User: The target is a bacterial core-binding (CB) domain-containing protein.

Target sequence: MNERTLKEYHLEWEDFNIYAKHILNKNIKEIEEEDIILYSEVLELMGFSKRSIRTKLTRIRNIMKEQRS

Starting antibody Fv, numbered sequentially along each chain: VH: EVQLLESGPGLVKPSQTLSLTCTVSGGSITGRREAWSWIRQHPGKGLEWIGYITYKGSTKYNPSLKSRVAMSVDTSKNQFSLTLSSVTAADTAVYYCARNELLLIKIDIWGQGTLVTVSS VL: DIQMTQSPSSLSASVGDRVTIACRASQSVFSVLNWYQQKPGKAPKLLIYAASNLQSGVPSRFSGSGSGTDFTLTISSVRPEDFATYFCQQANFSPYTFGQGTKVDIK

Backbone model:
Amino acid sequence: MNERTLKEYHLEWEDFNIYAKHILNKNIKEIEEEDIILYSEVLELMGFSKRSIRTKLTRIRNIMKEQRS
Amino acid sequence: EVQLLESGPGLVKPSQTLSLTCTVSGGSITGRREAWSWIRQHPGKGLEWIGYITYKGSTKYNPSLKSRVAMSVDTSKNQFSLTLSSVTAADTAVYYCARNELLLIKIDIWGQGTLVTVSS
Amino acid sequence: DIQMTQSPSSLSASVGDRVTIACRASQSVFSVLNWYQQKPGKAPKLLIYAASNLQSGVPSRFSGSGSGTDFTLTISSVRPEDFATYFCQQANFSPYTFGQGTKVDIK
Repeated sequence: MNERTLKEYHLEWEDFNIYAKHILNKNIKEIEEEDIILYSEVLELMGFSKRSIRTKLTRIRNIMKEQRS
Repeated sequence: EVQLLESGPGLVKPSQTLSLTCTVSGGSITGRREAWSWIRQHPGKGLEWIGYITYKGSTKYNPSLKSRVAMSVDTSKNQFSLTLSSVTAADTAVYYCARNELLLIKIDIWGQGTLVTVSS
Repeated sequence: DIQMTQSPSSLSASVGDRVTIACRASQSVFSVLNWYQQKPGKAPKLLIYAASNLQSGVPSRFSGSGSGTDFTLTISSVRPEDFATYFCQQANFSPYTFGQGTKVDIK
């Protein structure tokens, strides 16, 4: 994983955590799939493509799976 | 500290096009977490969201105004602009530019507002 | 369009009073509801975002609650500087619509 990709991954996770804390009022352990779908609408507003959004959501799901294992 | 300032003519004749520019200082317009909004307030009335534009040029407009509204962004000048065509007296209002924070879904910074009067 | 209805349209309060302002949406906006304060001749100022989050720099006497269609802004102990008009705004569905405002007069 190159430095640019690692940086993007870290920023994506930070944004999701900010959203979960302030908009959803949930800890990461409380996040449900419906919450991730709602977050995808925020990513659309930010102008990301459908493919980019799918990739970002997959990364978020993978991080949560690792932290819950 | 980010500040927003509206500029443009305060008087516009009916049927003409209203044009306003918002200059952003103390920060860059080029963040993906922000959209740049126009909101207006009619005399003695409430607030009406006109629309916003992102720094990449993506727009969202109030459907009630969509046929007459256009927005643009000039990142080299750190500015965004509004045009409203075919104006009538009903378009007389104080026009605000503002920053929408997209992640937390809030309008967190407002310009001071500029009165635009539509009159013969 | 989602209509936002505030009540009351105006009220008067003495310094130290608890003030509550209601905002009702014509359909659910979940928790994506903001509150703004506007003093005469000034631009609106954000107070509360996402129904209950206090914006940085806003006094803790301001609080928000609610979800779905019914929301409340509370000023726990009104001060003279709280004389203003207050607006709610839903930000979940375009067009992002504002309530008609509630004018608070301080005696």

Model: The structures and outcomes here are computed rather than measured, so real binding may differ.

User: Is the mutant with heavy-chain leucine 103 to tyrosine and leucine 104 to methionine an improvement over the starting design?

Model: No, it's a predicted step backward. In these CDR-H3 positions, Leu103 packs against the target's Asp15, Ile18, Tyr19 and Met46, and Leu104 against Ile18, His22 and Ile23. The mutant has no reliable pose. This largely greasy helical surface may suit leucine's shape, though neither substitution can be blamed alone.

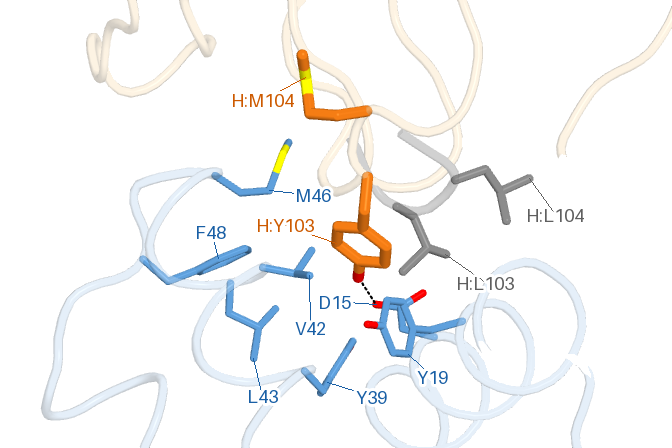
Heavy-chain leucine 103 to tyrosine and leucine 104 to methionine with target Asp15, Tyr19 and Met46, showing old side chains in gray, new in orange and target residues in blue. Dashes in these pictures mark polar contacts in a single prediction; the description keeps to bonds found in a majority of the models.

User: Could heavy-chain leucine 102 to asparagine cost the binder some of its grip?

Model: Yes, the predicted grip loosens. Leu102, also in CDR-H3, rests on the target's Met46, while the asparagine mutant cannot be placed with confidence. A polar amide is probably a poor partner for methionine's nonpolar side chain.

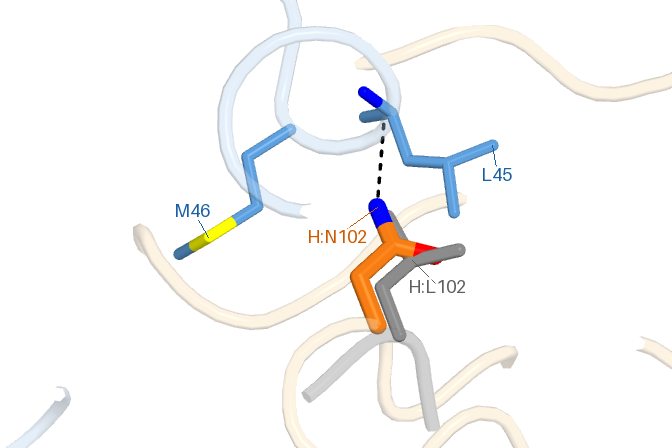
Heavy-chain leucine 102 to asparagine, with target Leu45 and Met46.

User: If we swap in heavy-chain arginine 32 to phenylalanine, arginine 33 to tyrosine, lysine 60 to isoleucine and leucine 103 to proline, does the binder hold on differently?

Model: Yes, its predicted hold is far weaker. In CDR-H1, Arg32 lies against the target's Phe48 and Arg33 forms a salt bridge with Asp15, while Lys60 in CDR-H2 grazes Leu45. The mutant's pose is uncertain. Tyrosine cannot supply that bridge, and proline may distort the loop at Leu103, but the effects are inseparable.

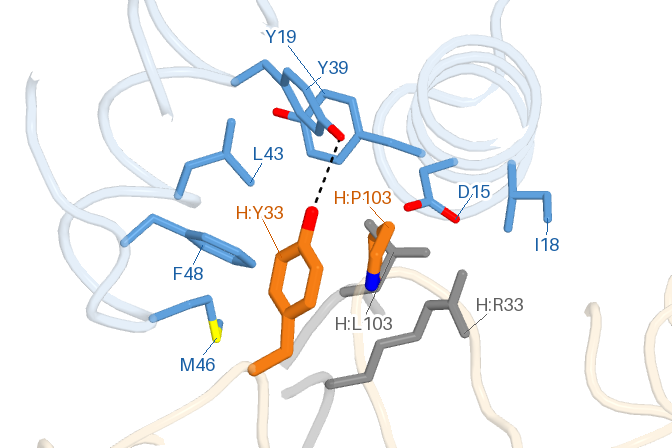
Heavy-chain leucine 103 to proline and arginine 33 to tyrosine, with target Asp15, Ile18, Tyr19 and Met46.

User: Does heavy-chain leucine 103 to proline with isoleucine 105 to glutamine improve on the incumbent?

Model: No, it's a step backward in the predictions, again without a dependable pose. Ile105 has no consistent target contact, so suspicion falls on losing Leu103's broad packing, although glutamine could also unsettle CDR-H3.

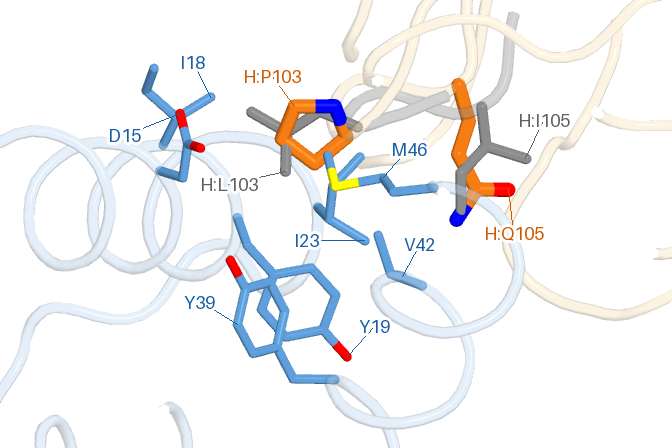
Heavy-chain leucine 103 to proline and isoleucine 105 to glutamine, with target Ile18, Tyr19, Ile23 and Met46.

User: Could heavy-chain arginine 33 to lysine weaken the grip?

Model: No, the predicted grip tightens, and this mutant becomes the incumbent. Lysine keeps the salt bridge to the target's Asp15 and adds packing on Met46. Heavy-chain Arg32 also gains a hydrogen bond to the backbone of target Gly47, and heavy-chain Leu102 reaches Leu45. The slimmer side chain may let the loops settle closer while preserving the charge.

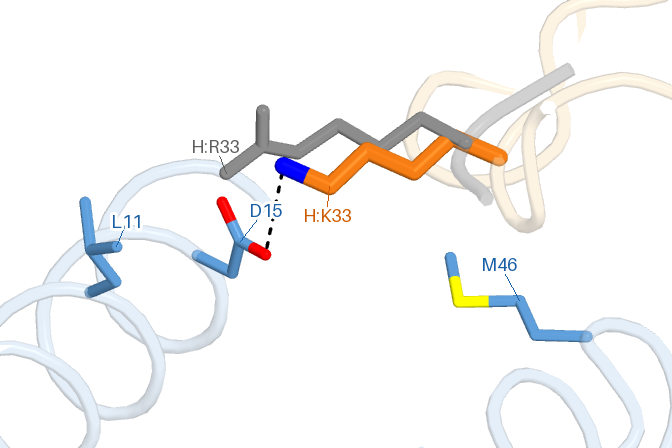
Heavy-chain arginine 33 to lysine, with target Leu11, Asp15 and Met46.

User: With heavy-chain leucine 103 to tyrosine alone, does the hold change?

Model: Yes, the binder is predicted to lose much of its hold. Leucine's fit among the target's Asp15, Ile18, Tyr19 and Met46 gives way to an uncertain pose. This time the substitution is isolated, suggesting that the site cannot accommodate a large ring with a polar tip.

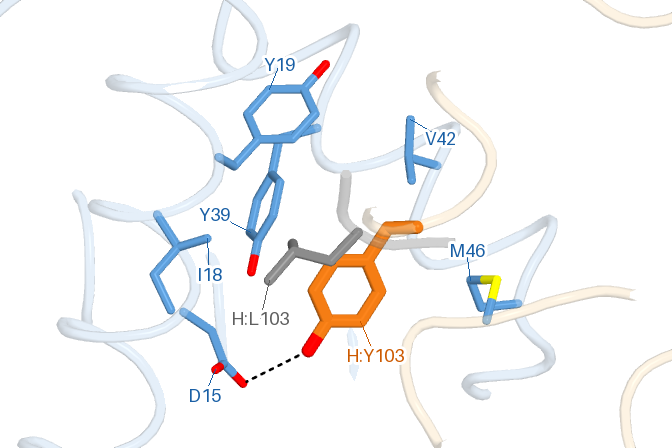
Heavy-chain leucine 103 to tyrosine, with target Asp15, Ile18, Tyr19 and Met46.

User: Is light-chain tyrosine 49 to methionine an improvement?

Model: No, it's a predicted step backward. This framework position packs against the target's His22 with either residue, so the contacts alone don't explain the drop. A flat aromatic ring may support histidine better than a flexible chain does.

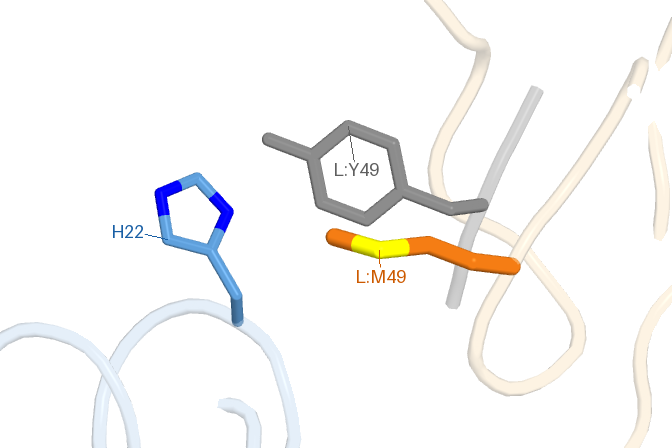
Light-chain tyrosine 49 to methionine, with target His22.

User: Could heavy-chain leucine 102 to valine with light-chain serine 31 to glycine cost some grip?

Model: Yes, the predicted grip loosens greatly, and no convincing pose emerges. In the incumbent, Leu102 covers the target's Leu45 and Met46, and Ser31 in CDR-L1 only brushes Ile23. Valine may be too short to reach, and glycine may make its loop floppier. Either could contribute.

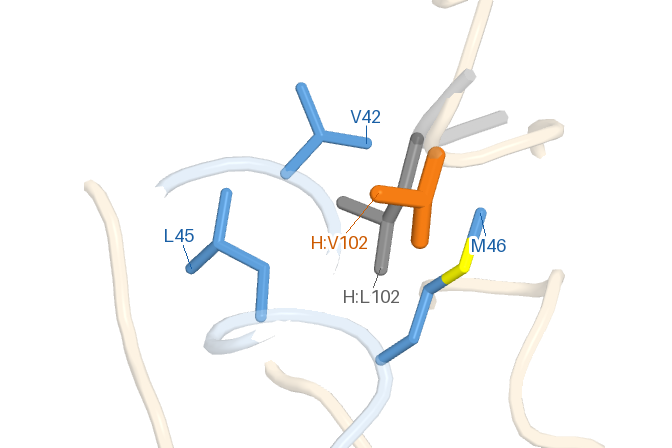
Heavy-chain leucine 102 to valine, with target Val42, Leu45 and Met46.

User: If we swap in heavy-chain lysine 56 to serine and light-chain serine 31 to threonine, is the hold any different?

Model: Yes, it's predicted to hold on better, and both substitutions carry forward. In CDR-H2, position 56 gives up a faint contact with the target's Gly47. On the light chain, Thr31 turns a glancing contact with target Ile23 into a hydrogen bond to its backbone, and neighboring Phe30 now packs on Ile23 and Leu24. A better seated CDR-L1 is a plausible explanation, though neither substitution is tested alone.

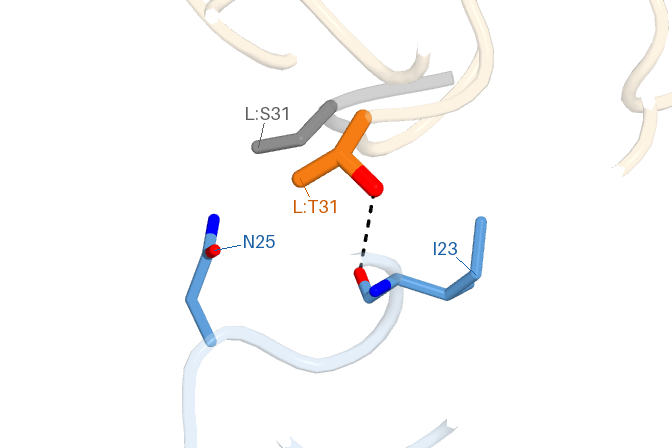
Light-chain serine 31 to threonine, with target Ile23 and Asn25.

User: Does heavy-chain leucine 104 to serine with light-chain phenylalanine 30 to methionine beat the incumbent?

Model: No, it's a large predicted step backward. Ser104 retains the target's His22 but loses Ile18 and Ile23, while Met30 leaves Ile23 and only skims Leu24. Packing also disappears between heavy-chain Lys33 and target Met46, heavy-chain Leu103 and target Tyr19, and light-chain Asn53 and target His22. Together, the substitutions seem to strip nonpolar cover from around Ile23 and loosen the wider interface.

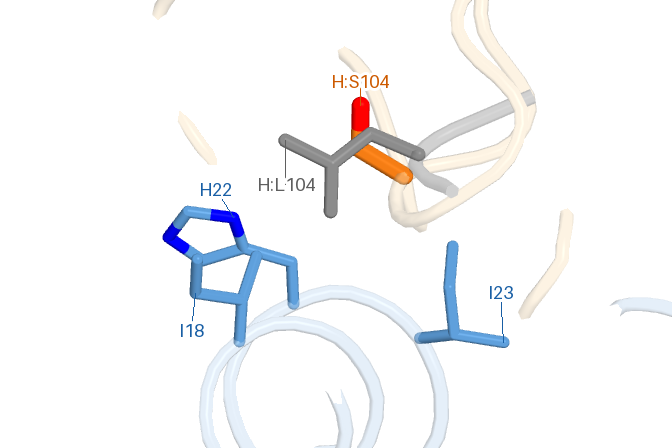
Heavy-chain leucine 104 to serine, with target Ile18, His22 and Ile23.

User: Could light-chain alanine 50 to glutamine loosen the grip?

Model: Yes, the predicted grip loosens sharply. Ala50 in CDR-L2 makes only slight contact with the target's His22 and Ile23, yet glutamine leaves the binder without a trustworthy pose. There is probably room for only a small side chain here.

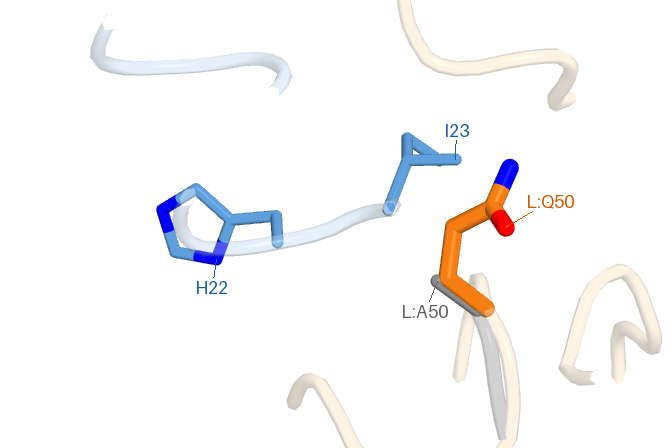
Light-chain alanine 50 to glutamine, laid onto the earlier design's pose, with target His22 and Ile23.

User: Does the hold change with heavy-chain arginine 32 to histidine, tyrosine 52 to phenylalanine and threonine 54 to asparagine, plus light-chain tyrosine 49 to phenylalanine?

Model: Yes, the predicted hold is better, making this the incumbent. His32 keeps arginine's hydrogen bond to the target's Met46 backbone and its packing on Phe48, but drops the Gly47 bond and Met46 packing. In CDR-H2, two marginal contacts with target Leu45 firm up: Phe52 packs against it and Asn54 hydrogen-bonds to its backbone. Light-chain Phe49 keeps a ring on target His22, while heavy-chain Leu103 loses target Tyr19. Closer engagement of Leu45 may outweigh the losses, but the credit belongs to the group.

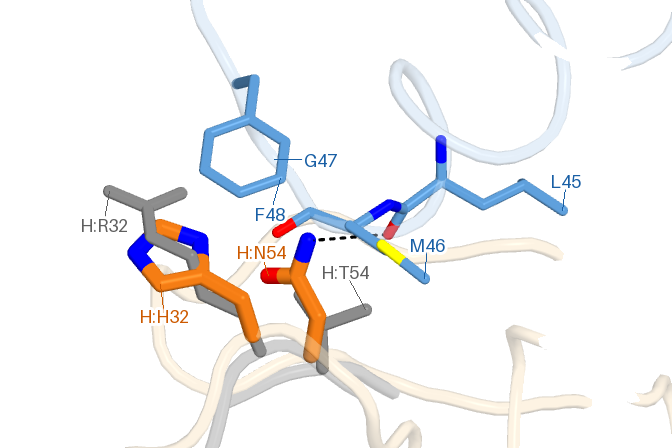
Heavy-chain arginine 32 to histidine and threonine 54 to asparagine, with target Leu45, Met46, Gly47 and Phe48.

User: Is heavy-chain isoleucine 105 to leucine an improvement?

Model: Yes, a predicted improvement, and it carries forward. Ile105 packs on the target's Ile23 in the incumbent, whereas leucine merely grazes Leu45, and heavy-chain Asn54 loses its backbone hydrogen bond. These contacts don't account for the gain. Leucine's different branching might suit the shape of CDR-H3.

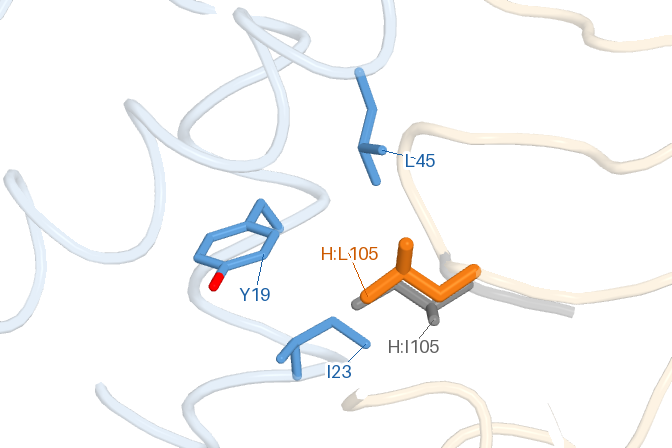
Heavy-chain isoleucine 105 to leucine, with target Tyr19, Ile23 and Leu45.

User: Could heavy-chain histidine 32 to glutamine and lysine 33 to leucine, with light-chain asparagine 53 to proline and tyrosine 96 to serine, cost some grip?

Model: Yes, the predicted grip is far looser. Gln32 stays on the target's Phe48 but loses the Met46 backbone bond, and Leu33 keeps Met46 but cannot form a salt bridge with Asp15. Asn53 in CDR-L2 packs on target His22 and hydrogen-bonds to its backbone and side chain, whereas proline hardly reaches it. Ser96 in CDR-L3 gives up a slight contact with target Leu45, and light-chain Phe30 comes off Ile23 and Leu24. The lost polar anchors probably matter, though their shares are unknown.

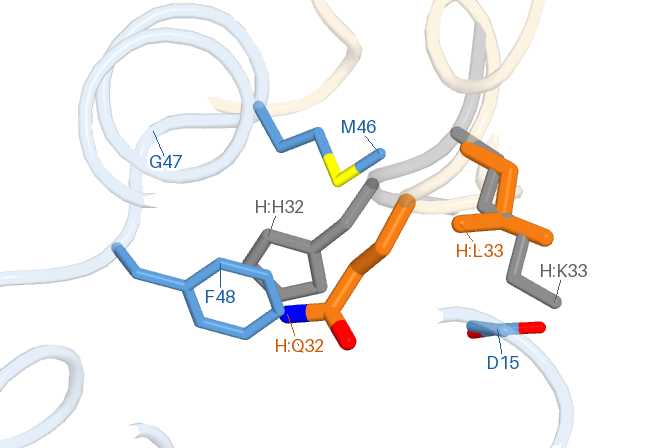
Heavy-chain histidine 32 to glutamine and lysine 33 to leucine, with target Asp15, Met46, Gly47 and Phe48.

User: If we swap in heavy-chain leucine 104 to glutamine, does the binder hold on differently?

Model: Yes, it's predicted to lose hold. Glutamine still packs on the target's Ile18 and hydrogen-bonds to His22, but gives up leucine's packing on His22 and Ile23. Heavy-chain Leu105 picks up Ile23, while heavy-chain His32 loses its bond to the target's Met46 backbone. The new hydrogen bond apparently cannot replace leucine's nonpolar fit.

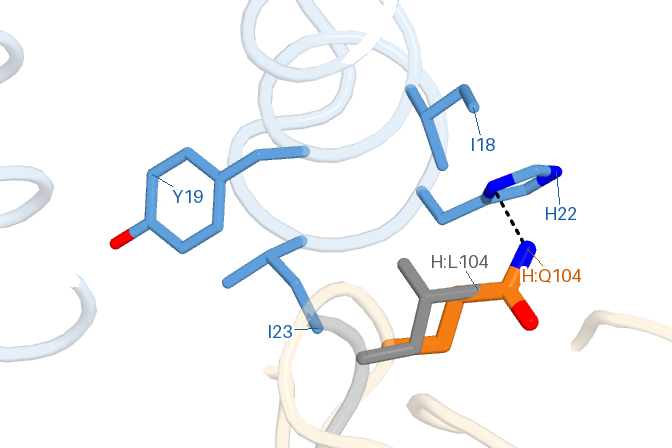
Heavy-chain leucine 104 to glutamine, with target Ile18, Tyr19, His22 and Ile23.

User: Which design is best overall?

Model: The incumbent that gains heavy-chain Leu105, which has a confidently modelled interface and is predicted to bind far better than the start. It also carries heavy-chain His32, Lys33, Phe52, Asn54 and Ser56, and light-chain Thr31 and Phe49.

Final sequence: VH: EVQLLESGPGLVKPSQTLSLTCTVSGGSITGHKEAWSWIRQHPGKGLEWIGFINYSGSTKYNPSLKSRVAMSVDTSKNQFSLTLSSVTAADTAVYYCARNELLLLKIDIWGQGTLVTVSS VL: DIQMTQSPSSLSASVGDRVTIACRASQSVFTVLNWYQQKPGKAPKLLIFAASNLQSGVPSRFSGSGSGTDFTLTISSVRPEDFATYFCQQANFSPYTFGQGTKVDIK

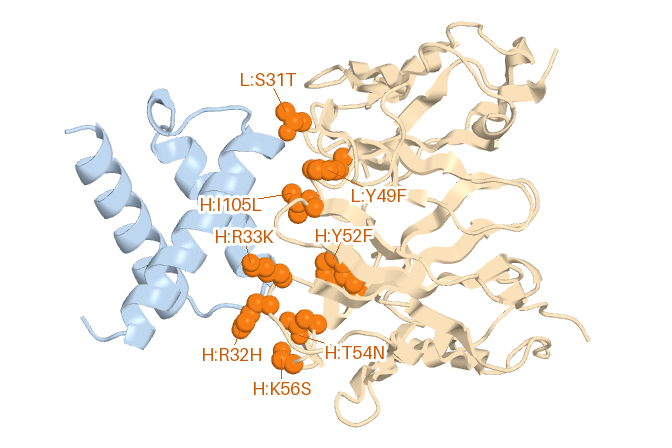
The whole final complex, with the target in pale blue, the binder in pale orange and side chains that differ from the start as orange spheres.

User: What does this target want from a binder?

Model: The predictions favor a nonpolar center, with heavy-chain leucines 102, 103 and 104 covering the target's Ile18, Ile23, Leu45 and Met46. Beside it, they favor lysine at heavy-chain 33 to pair with target Asp15 and pack on Met46, and leucine over isoleucine at heavy-chain 105.

Around target His22, they favor an aromatic ring at light-chain 49, a small residue at 50 and, less certainly, hydrogen-bonding asparagine at 53. Other supports are tested only in combination: light-chain Phe30 and Thr31 at target Ile23, heavy-chain His32 at target Met46 and Phe48, and heavy-chain Phe52 and Lys60 at target Leu45.

The predictions argue against polar residues at heavy-chain 102 or 104, tyrosine and probably proline at 103, and bulk at light-chain 50. Removing the positive charge facing target Asp15 also looks risky.